# Tuning a minibinder against a bacteriocin immunity protein

The starting design is a helical minibinder of 86 residues, and its target is a bacteriocin immunity protein from Lactiplantibacillus, or possibly one domain of it.

Target sequence: MLKNENAITLTTAIDVAYNDPAVQAVPELVQLLLKAAQALDCVADHHQVASQLNHDLATWGRAHTSGPAALDALYLATLKDSTGLAYQMPYQQA

Starting design: SEAAAKAEEARMLFQAAMEVIRKSPDDEDPQKFVKLTMKVIKEAKKLMSEKEVKDQVIMFKRRLKAEKPKVKEALDKKLAKEKAAQ

Predicted complex (target, then binder):
């Protein structure tokens, strides 16, 4: 039985970010990650969840000048099924 | 703060259990890991709120579904059995 490596990468990135102390200090991010995890538990197709989490992270990033470093790996993981090249959080310019 | 340090300790317990489970052979008996997880949950309840433990279990099960789905299935059955017994 083959594991879906993109799903593994996404779940690992969510878990790593969730357990990061800098992320834990930001309630909005904690809630985004819990929402994504709950959705992934309930659906067979992780692509919809990855798309929503990508959107939520981008929305958060546009509202902030910086954030926890762990979000970059997570943002990349939400884009892994895409042919796009932008892999960094879209933080608001200072 | 003292509460933040305890919560981090509990998160580290879940992370340690996940490492043990994900490094195990795929043919290993999943009940062994369900027992490990239930022990971690019991210890975590001493360190963080019940809501925080529930949230950690959500994250933990999510990763199990991707990494070790047989362990996740067995854990779901155990947790449902425990809830029904309350």
């Amino acid at each position: 039985m083959l594991k879906n490596e993109n799903a593994i990468t996404l779940t690992t990135a969510i878990d790593v970010a969730y357990n990061d102390p800098a992320v834990q200090a930001v309630p909005e991010l904690v809630q985004l990650l819990l929402k994504a995890a709950q959705a992934l538990d309930c659906v067979a197709d992780h692509h919809q969840v990855a798309s929503q989490l990508n959107h939520d992270l981008a929305t958060w990033g546009r509202a902030h000048t910086s954030g926890p470093a762990a979000l970059d790996a997570l943002y990349l993981a939400t884009l892994k099924d895409s042919t796009g090249l932008a892999y960094q959080m879209p933080y608001q310019q200072a | 703060s003292e509460a933040a340090a305890k919560a981090e300790e509990a998160r580290m317990l879940f992370q340690a259990a996940m490492e043990v489970i994900r490094k195990s052979p795929d043919d290993e008996d999943p009940q062994k890991f369900v027992k490990l997880t239930m022990k971690v949950i019991k210890e975590a309840k001493k360190l963080m709120s019940e809501k925080e433990v529930k949230d950690q279990v959500i994250m933990f099960k999510r990763r199990l579904k991707a990494e070790k789905p047989k362990v996740k299935e067995a854990l779901d059955k155990k947790l449902a059995k425990e809830k029904a017994a309350q």

The binder rests mainly on its third helix. Along it, Asp55 meets target Leu34, Gln56 meets target Tyr18 and Asn19, and Met59 lies in a hydrophobic patch. Further along, Arg62 leans on target Ala37 and Leu40, Arg63 pairs with target Asp15, and Ala66 sits against target Ile8 and Thr11. From the binder's first helix, Arg11 and Gln15 reach target Asn19.

All structures and binding effects here come from computation rather than measurement. Each mutant is compared with the parent sequence, meaning the best design up to that point.

## K51S

If we introduce K51S, should we expect the binder to improve?

Prediction: No, expect a decline. Binder Lys51, on helix 3, only grazes target Gln31, yet the serine mutant cannot be placed reliably on the target. So slight a contact does not explain the loss. Lysine stays.

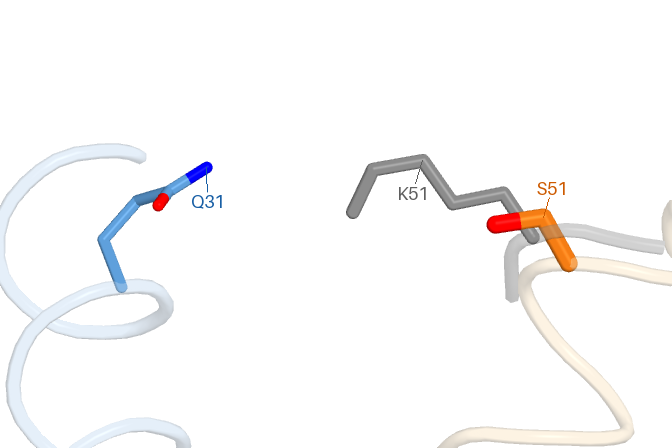
K51S beside target Gln31, with the old side chain gray, the new one orange and the target's residues blue. These views use one predicted model apiece and draw its polar contacts as dashes; the description keeps to bonds found in a majority of the models.

## R62E

Compared with the parent sequence, does the R62E mutant bind better?

Prediction: No, modelled binding declines. Binder Arg62 rests against target Ala37 and Leu40, while glutamate leaves the binding arrangement uncertain. A shorter, negative side chain probably suits neither this nonpolar surface nor nearby target Asp41. The substitution is dropped.

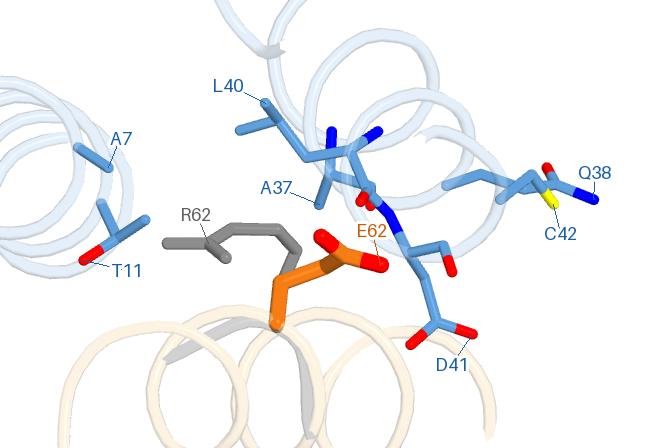
R62E laid onto the parent's pose, near target Ala37, Leu40 and Asp41.

## R11S

Does R11S give tighter, looser or the same binding?

Prediction: Looser. Binder Arg11 reaches from helix 1 to target Asn19 and Gln24, hydrogen bonding to the latter. No dependable complex emerges with serine, which is likely too short to span that gap. Arginine remains.

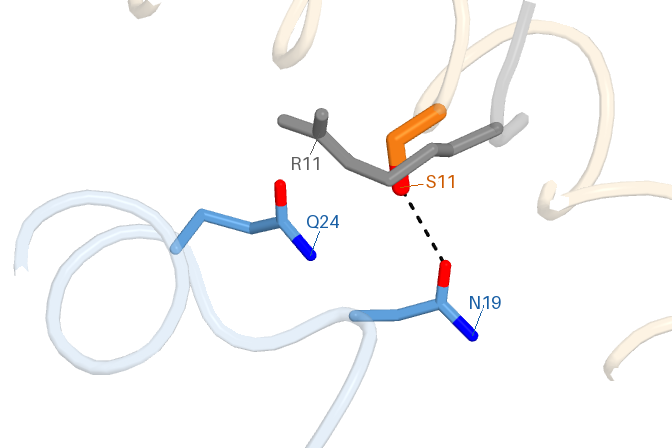
R11S with target Asn19 and Gln24.

## R63H

Should we expect an improvement from R63H?

Prediction: No, expect weaker binding. Binder Arg63 forms a salt bridge with target Asp15, and the histidine mutant has no well-defined placement. Histidine is shorter and mostly uncharged at neutral pH, so it presumably cannot replace that pairing. Arg63 is kept.

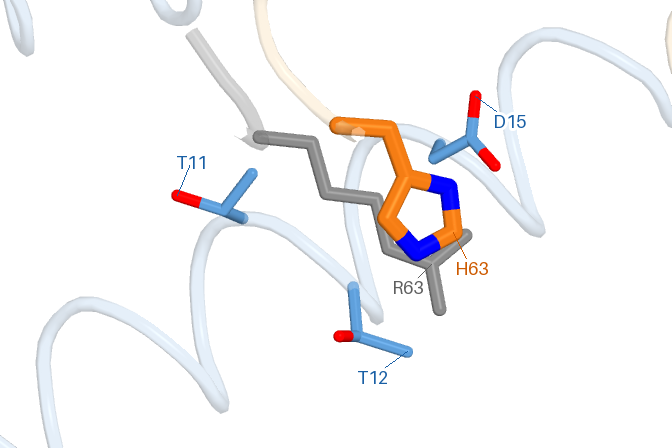
R63H with target Thr11, Thr12 and Asp15.

## I58F

Does the I58F mutant improve on the parent sequence?

Prediction: No, computed binding falls. Binder Ile58, on helix 3, just brushes target Ala37 and Gln38. With phenylalanine the docking becomes unreliable, perhaps because the rigid ring needs more room than this edge offers. Isoleucine stays.

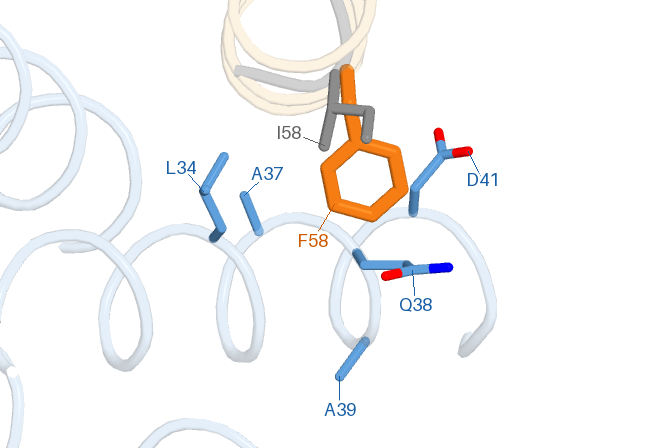
I58F laid onto the parent's pose, near target Leu34, Ala37 and Gln38.

## Q15R

What is the verdict on Q15R: tighter, looser or the same?

Prediction: About the same. Binder Gln15 lies against target Asn19, whereas arginine only skims target Val16. Giving up the original contact costs little, which suggests that it contributes little. The parent sequence is unchanged.

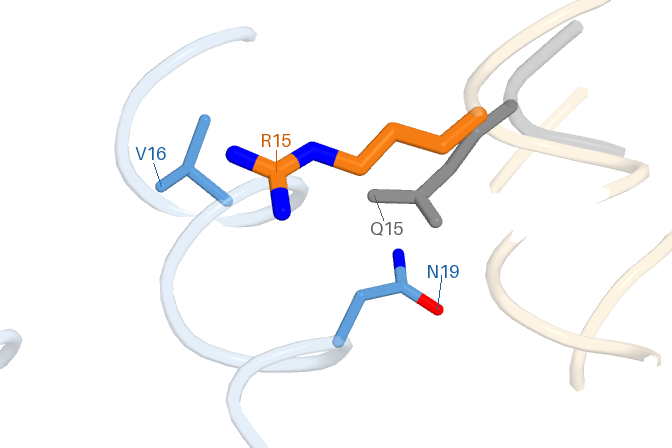
Q15R with target Val16 and Asn19.

## R11Q

If we introduce R11Q, should binding improve?

Prediction: No, expect it to weaken. Glutamine can form hydrogen bonds, as binder Arg11 does with target Gln24, but the mutant finds no convincing position on the target. Arginine's reach or charge may matter beyond simple polarity, and it is retained.

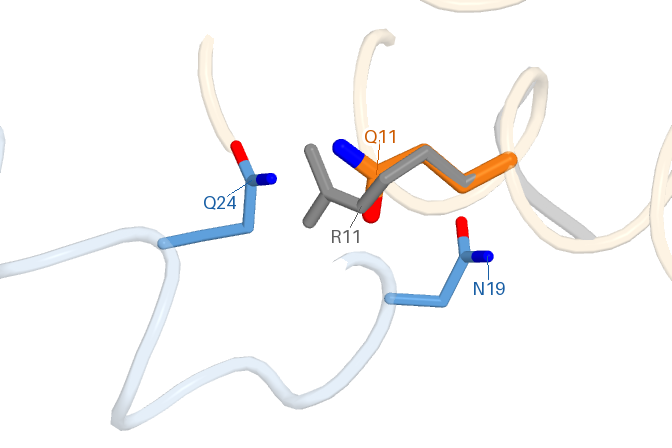
R11Q laid onto the parent's pose, near target Asn19 and Gln24.

## D55L

Set against the parent sequence, does D55L bind the target better?

Prediction: No, predicted binding declines. Binder Asp55 sits against target Leu34, so leucine might seem a natural partner, yet the resulting complex is uncertain. That contact alone does not account for the preference. Aspartate stays.

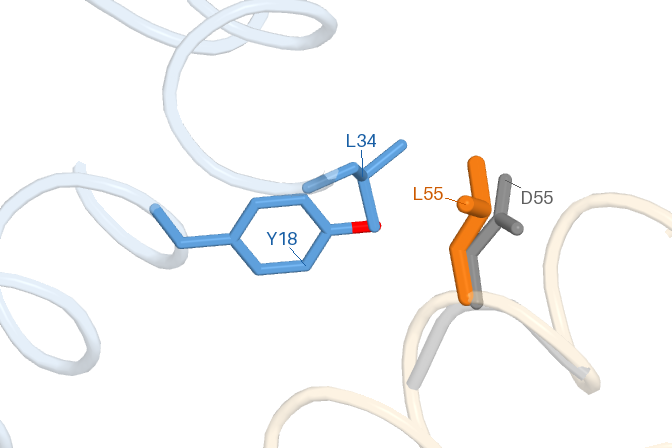
D55L laid onto the parent's pose, near target Tyr18 and Leu34.

## I58V

Is binding tighter, looser or the same with I58V?

Prediction: Much the same. Like binder Ile58, valine lightly touches target Ala37 and Gln38. It keeps the branched shape with one carbon fewer, and that carbon apparently does little here. The substitution is not carried forward.

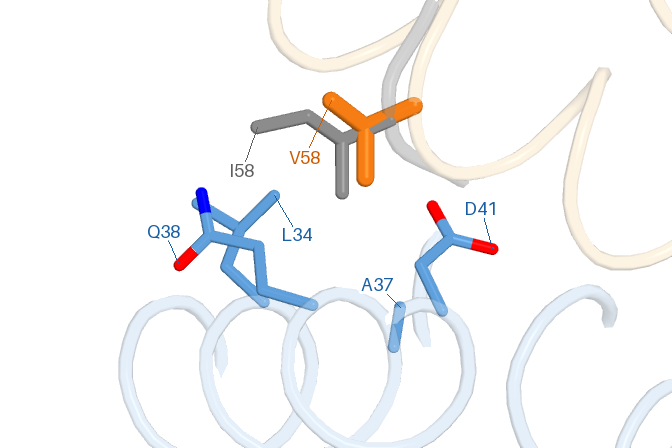
I58V with target Leu34, Ala37, Gln38 and Asp41.

## R11L

Would we expect R11L to make a better binder?

Prediction: No, expect a poorer one. Leucine's side chain cannot make the hydrogen bond from binder Arg11 to target Gln24, and the mutant's placement is doubtful. Serine, glutamine and leucine all fall short, pointing to a need for length, positive charge or both. Arg11 remains.

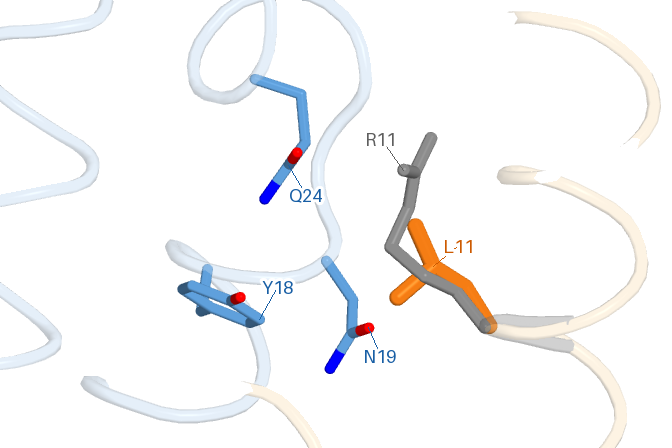
R11L laid onto the parent's pose, near target Tyr18, Asn19 and Gln24.

## M59I

Compared with the parent sequence, does the M59I mutant bind better?

Prediction: Yes, modelled binding improves. Binder Met59 spreads over target Ile14, Tyr18, Leu33, Leu34 and Ala37, while isoleucine settles against target Asp15, Tyr18 and Leu34. Elsewhere, binder Arg63 gains contact with target Thr12, and binder Arg11 loses its hydrogen bond to target Gln24.

A compact, less flexible hydrophobic side chain may let the helix seat better even though it reaches less of the patch. M59I joins the parent sequence.

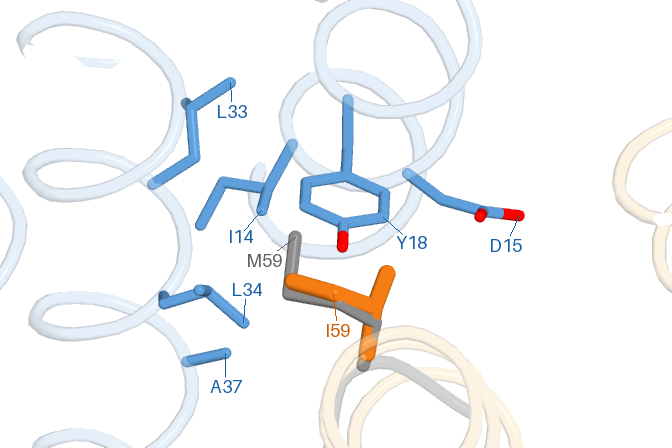
M59I with target Ile14, Asp15, Tyr18, Leu33, Leu34 and Ala37.

## R62M

Does R62M give tighter, looser or the same binding?

Prediction: Much tighter. In the current parent sequence, binder Arg62 touches target Ala37 and Leu40 and forms a salt bridge with target Asp41. Methionine gives up the bridge, keeps the nonpolar contacts and adds target Thr11 and Ile14. Binder Ile58 now presses on target Ala37, binder Arg63 meets target Thr11, and binder Lys65 hydrogen bonds to the backbone of target Asp41.

Filling this largely hydrophobic site with an uncharged chain seems worth more than the salt bridge, a reading that also fits the decline with glutamate. R62M is carried forward.

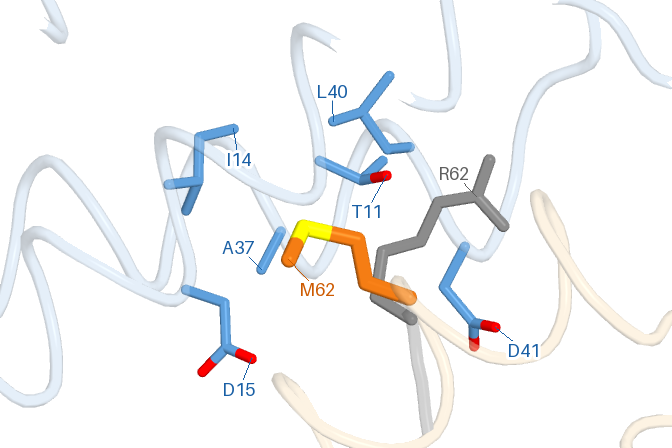
R62M with target Thr11, Ile14, Ala37, Leu40 and Asp41.

## I59Y

If we introduce I59Y, should we expect the binder to improve?

Prediction: No, expect a large decline. Unlike binder Ile59, tyrosine reaches the whole patch that methionine covered, and it hydrogen bonds to the backbone of target Leu34. Binder Pro69 also meets target Met1. However, target Asn19 loses its contact with binder Arg11 and its hydrogen bond with binder Gln56, while binder Arg63 leaves target Thr11.

The ring may gain its own contacts by displacing the surrounding interface. Ile59 stays.

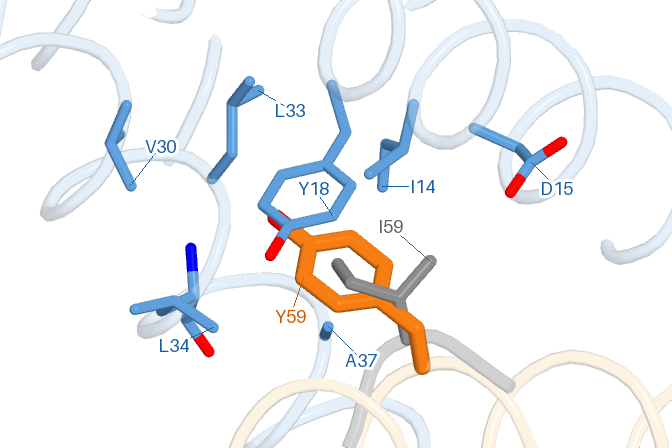
I59Y with target Ile14, Tyr18, Leu33, Leu34 and Ala37.

## D55E

Does the D55E mutant improve on the parent sequence?

Prediction: No, computed binding falls sharply. Glutamate keeps the charge of binder Asp55 and adds one methylene beside target Leu34, yet no trustworthy complex results. Since leucine also fares worse, a short polar side chain may be needed, though the contacts do not show why. Aspartate is kept.

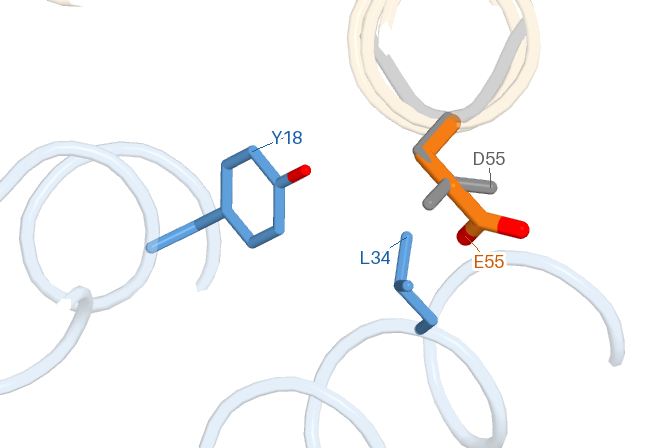
D55E laid onto the parent's pose, near target Tyr18 and Leu34.

## A66W

What is the verdict on A66W: tighter, looser or the same?

Prediction: Tighter. Binder Ala66 touches target Ala7, Ile8 and Thr11. Tryptophan lets go of Ile8 but extends to target Leu40, Val43, Asp45 and His46, hydrogen bonding to the Leu40 backbone. Binder Gln15 gains a hydrogen bond to target Asp15, while binder Gln56 slips off target Tyr18.

The broad indole ring probably fills space between the target's helices and adjoining loop that alanine leaves empty. A66W enters the parent sequence.

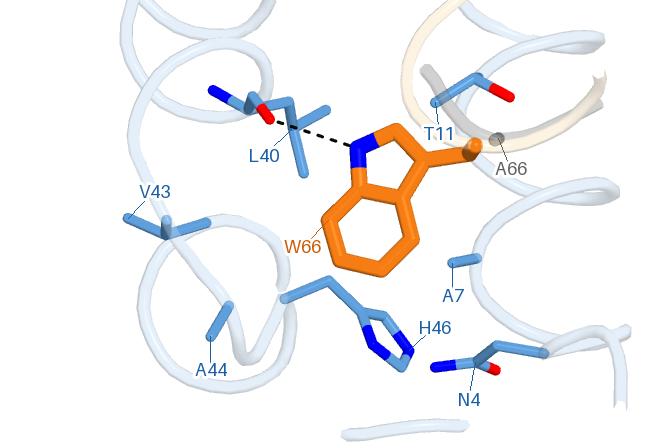
A66W with target Ala7, Thr11, Leu40, Val43 and His46.

## K65R

Should we expect an improvement from K65R?

Prediction: No, expect no meaningful change. Binder Lys65, on helix 3, hydrogen bonds to the backbone of target Asp41 and Val43. Arginine bonds to the backbone of target Leu40 and Val43 instead, still resting on Asp41.

Elsewhere, binder Asp26 gains a salt bridge with target Lys3, and binder Gln56 regains target Tyr18. Binder Gln15 trades its bond to target Asp15 for contact with Asn19, and binder Trp66 loses target Val43 and Asp45. These shifts appear to cancel, and lysine stays.

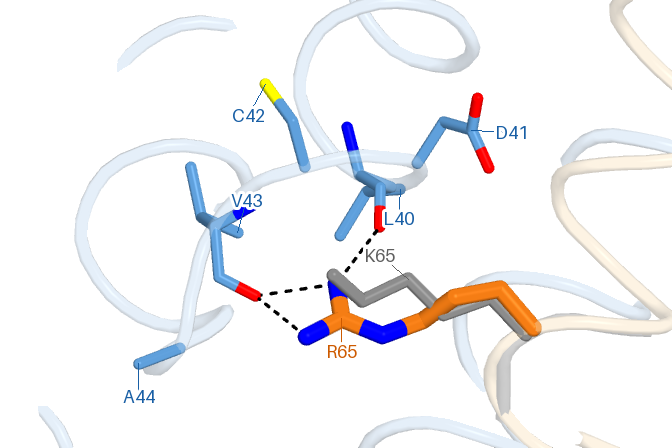
K65R with target Leu40, Asp41 and Val43.

## I59W

Set against the parent sequence, does I59W bind the target better?

Prediction: No, modelled binding is far weaker. Binder Ile59 fits against target Asp15, Tyr18 and Leu34, whereas the tryptophan mutant cannot be positioned with any certainty. Together with tyrosine, this suggests too little room for an aromatic ring. Isoleucine remains.

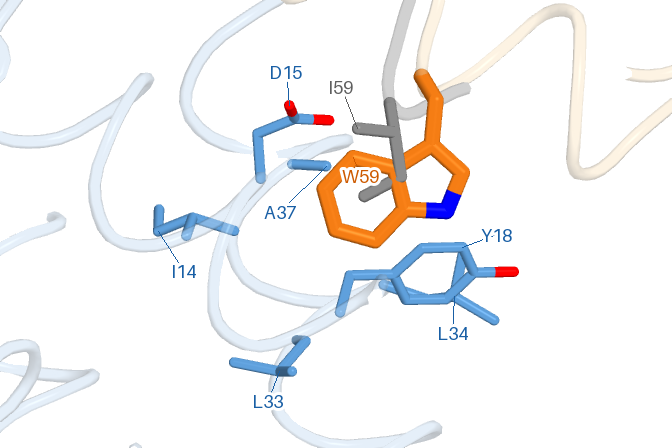
I59W with target Ile14, Asp15, Tyr18 and Leu34.

## K61R

Is binding tighter, looser or the same with K61R?

Prediction: About the same. Binder Lys61, on helix 3, hardly reaches target Asp41, while arginine forms a salt bridge with it. Charge pairs at the rim of an interface compete with water, which may be why this one adds so little. The parent sequence keeps lysine.

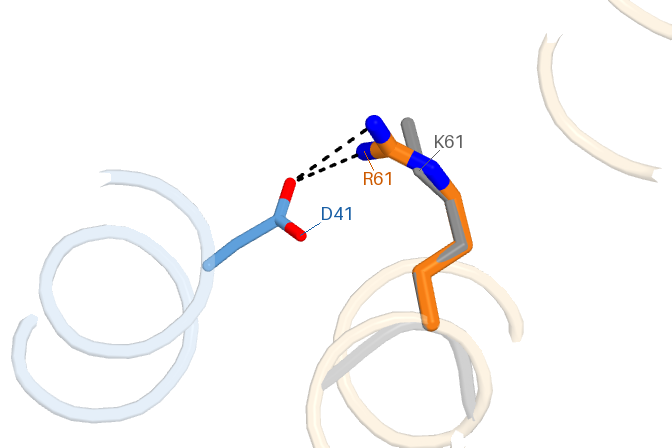
K61R with target Asp41.

## W66Q

If we introduce W66Q, should binding improve?

Prediction: No, expect a decline. Glutamine keeps target Ala7 and Thr11 but loses binder Trp66's hold on target Leu40, Val43, Asp45 and His46, including the backbone hydrogen bond. Binder Ile58 also parts from target Leu34.

Binder Gln15 and Gln56 regain target Asn19 and Tyr18 respectively, and binder Lys65 bonds to the backbone of target Leu40, but these gains apparently cannot replace the ring's broad surface. Tryptophan stays.

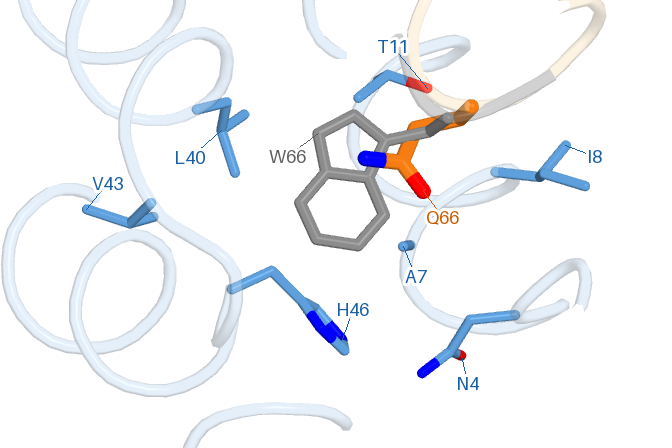
W66Q with target Ala7, Thr11, Leu40, Val43 and His46.

## The resulting design

The best design of the series carries M59I, R62M and A66W. It is predicted to bind far better than the starting design, and its interface is modelled with confidence.

Final sequence: SEAAAKAEEARMLFQAAMEVIRKSPDDEDPQKFVKLTMKVIKEAKKLMSEKEVKDQVIIFKMRLKWEKPKVKEALDKKLAKEKAAQ

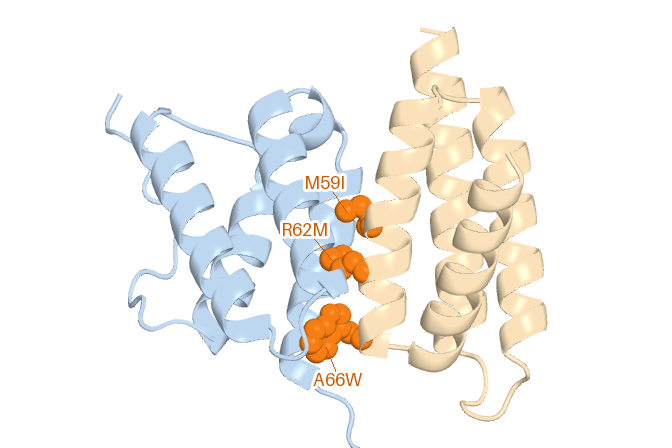
The whole final complex, with the target pale blue, the binder pale orange and the side chains changed by M59I, R62M and A66W as orange spheres.

## What this target wants from a binder

The predictions favor a hydrophobic stripe along binder helix 3, with each side chain sized to its site. Position 59 does best with compact isoleucine against target Tyr18 and Leu34. Position 62, which gives the largest predicted gain, prefers flexible, uncharged methionine among target Thr11, Ile14, Ala37 and Leu40. Position 66 favors tryptophan, which reaches the target's loop and donates a hydrogen bond to the backbone of target Leu40.

Around this stripe, the predictions favor keeping binder Arg63 opposite target Asp15, the long, positive Arg11 near target Asn19, and the short Asp55 beside target Leu34. Binder Lys51 is also preferred to serine, for unclear reasons. The substitutions Q15R, I58V, K61R and K65R are tolerated without predicted benefit.

The choices to avoid are aromatic rings at binder positions 58 and 59, charge at 62, shorter replacements for the arginines at 11 and 63, and leucine or glutamate at 55. An added hydrogen bond or salt bridge does not ensure better predicted binding, so each substitution is best judged by its effect on the whole interface.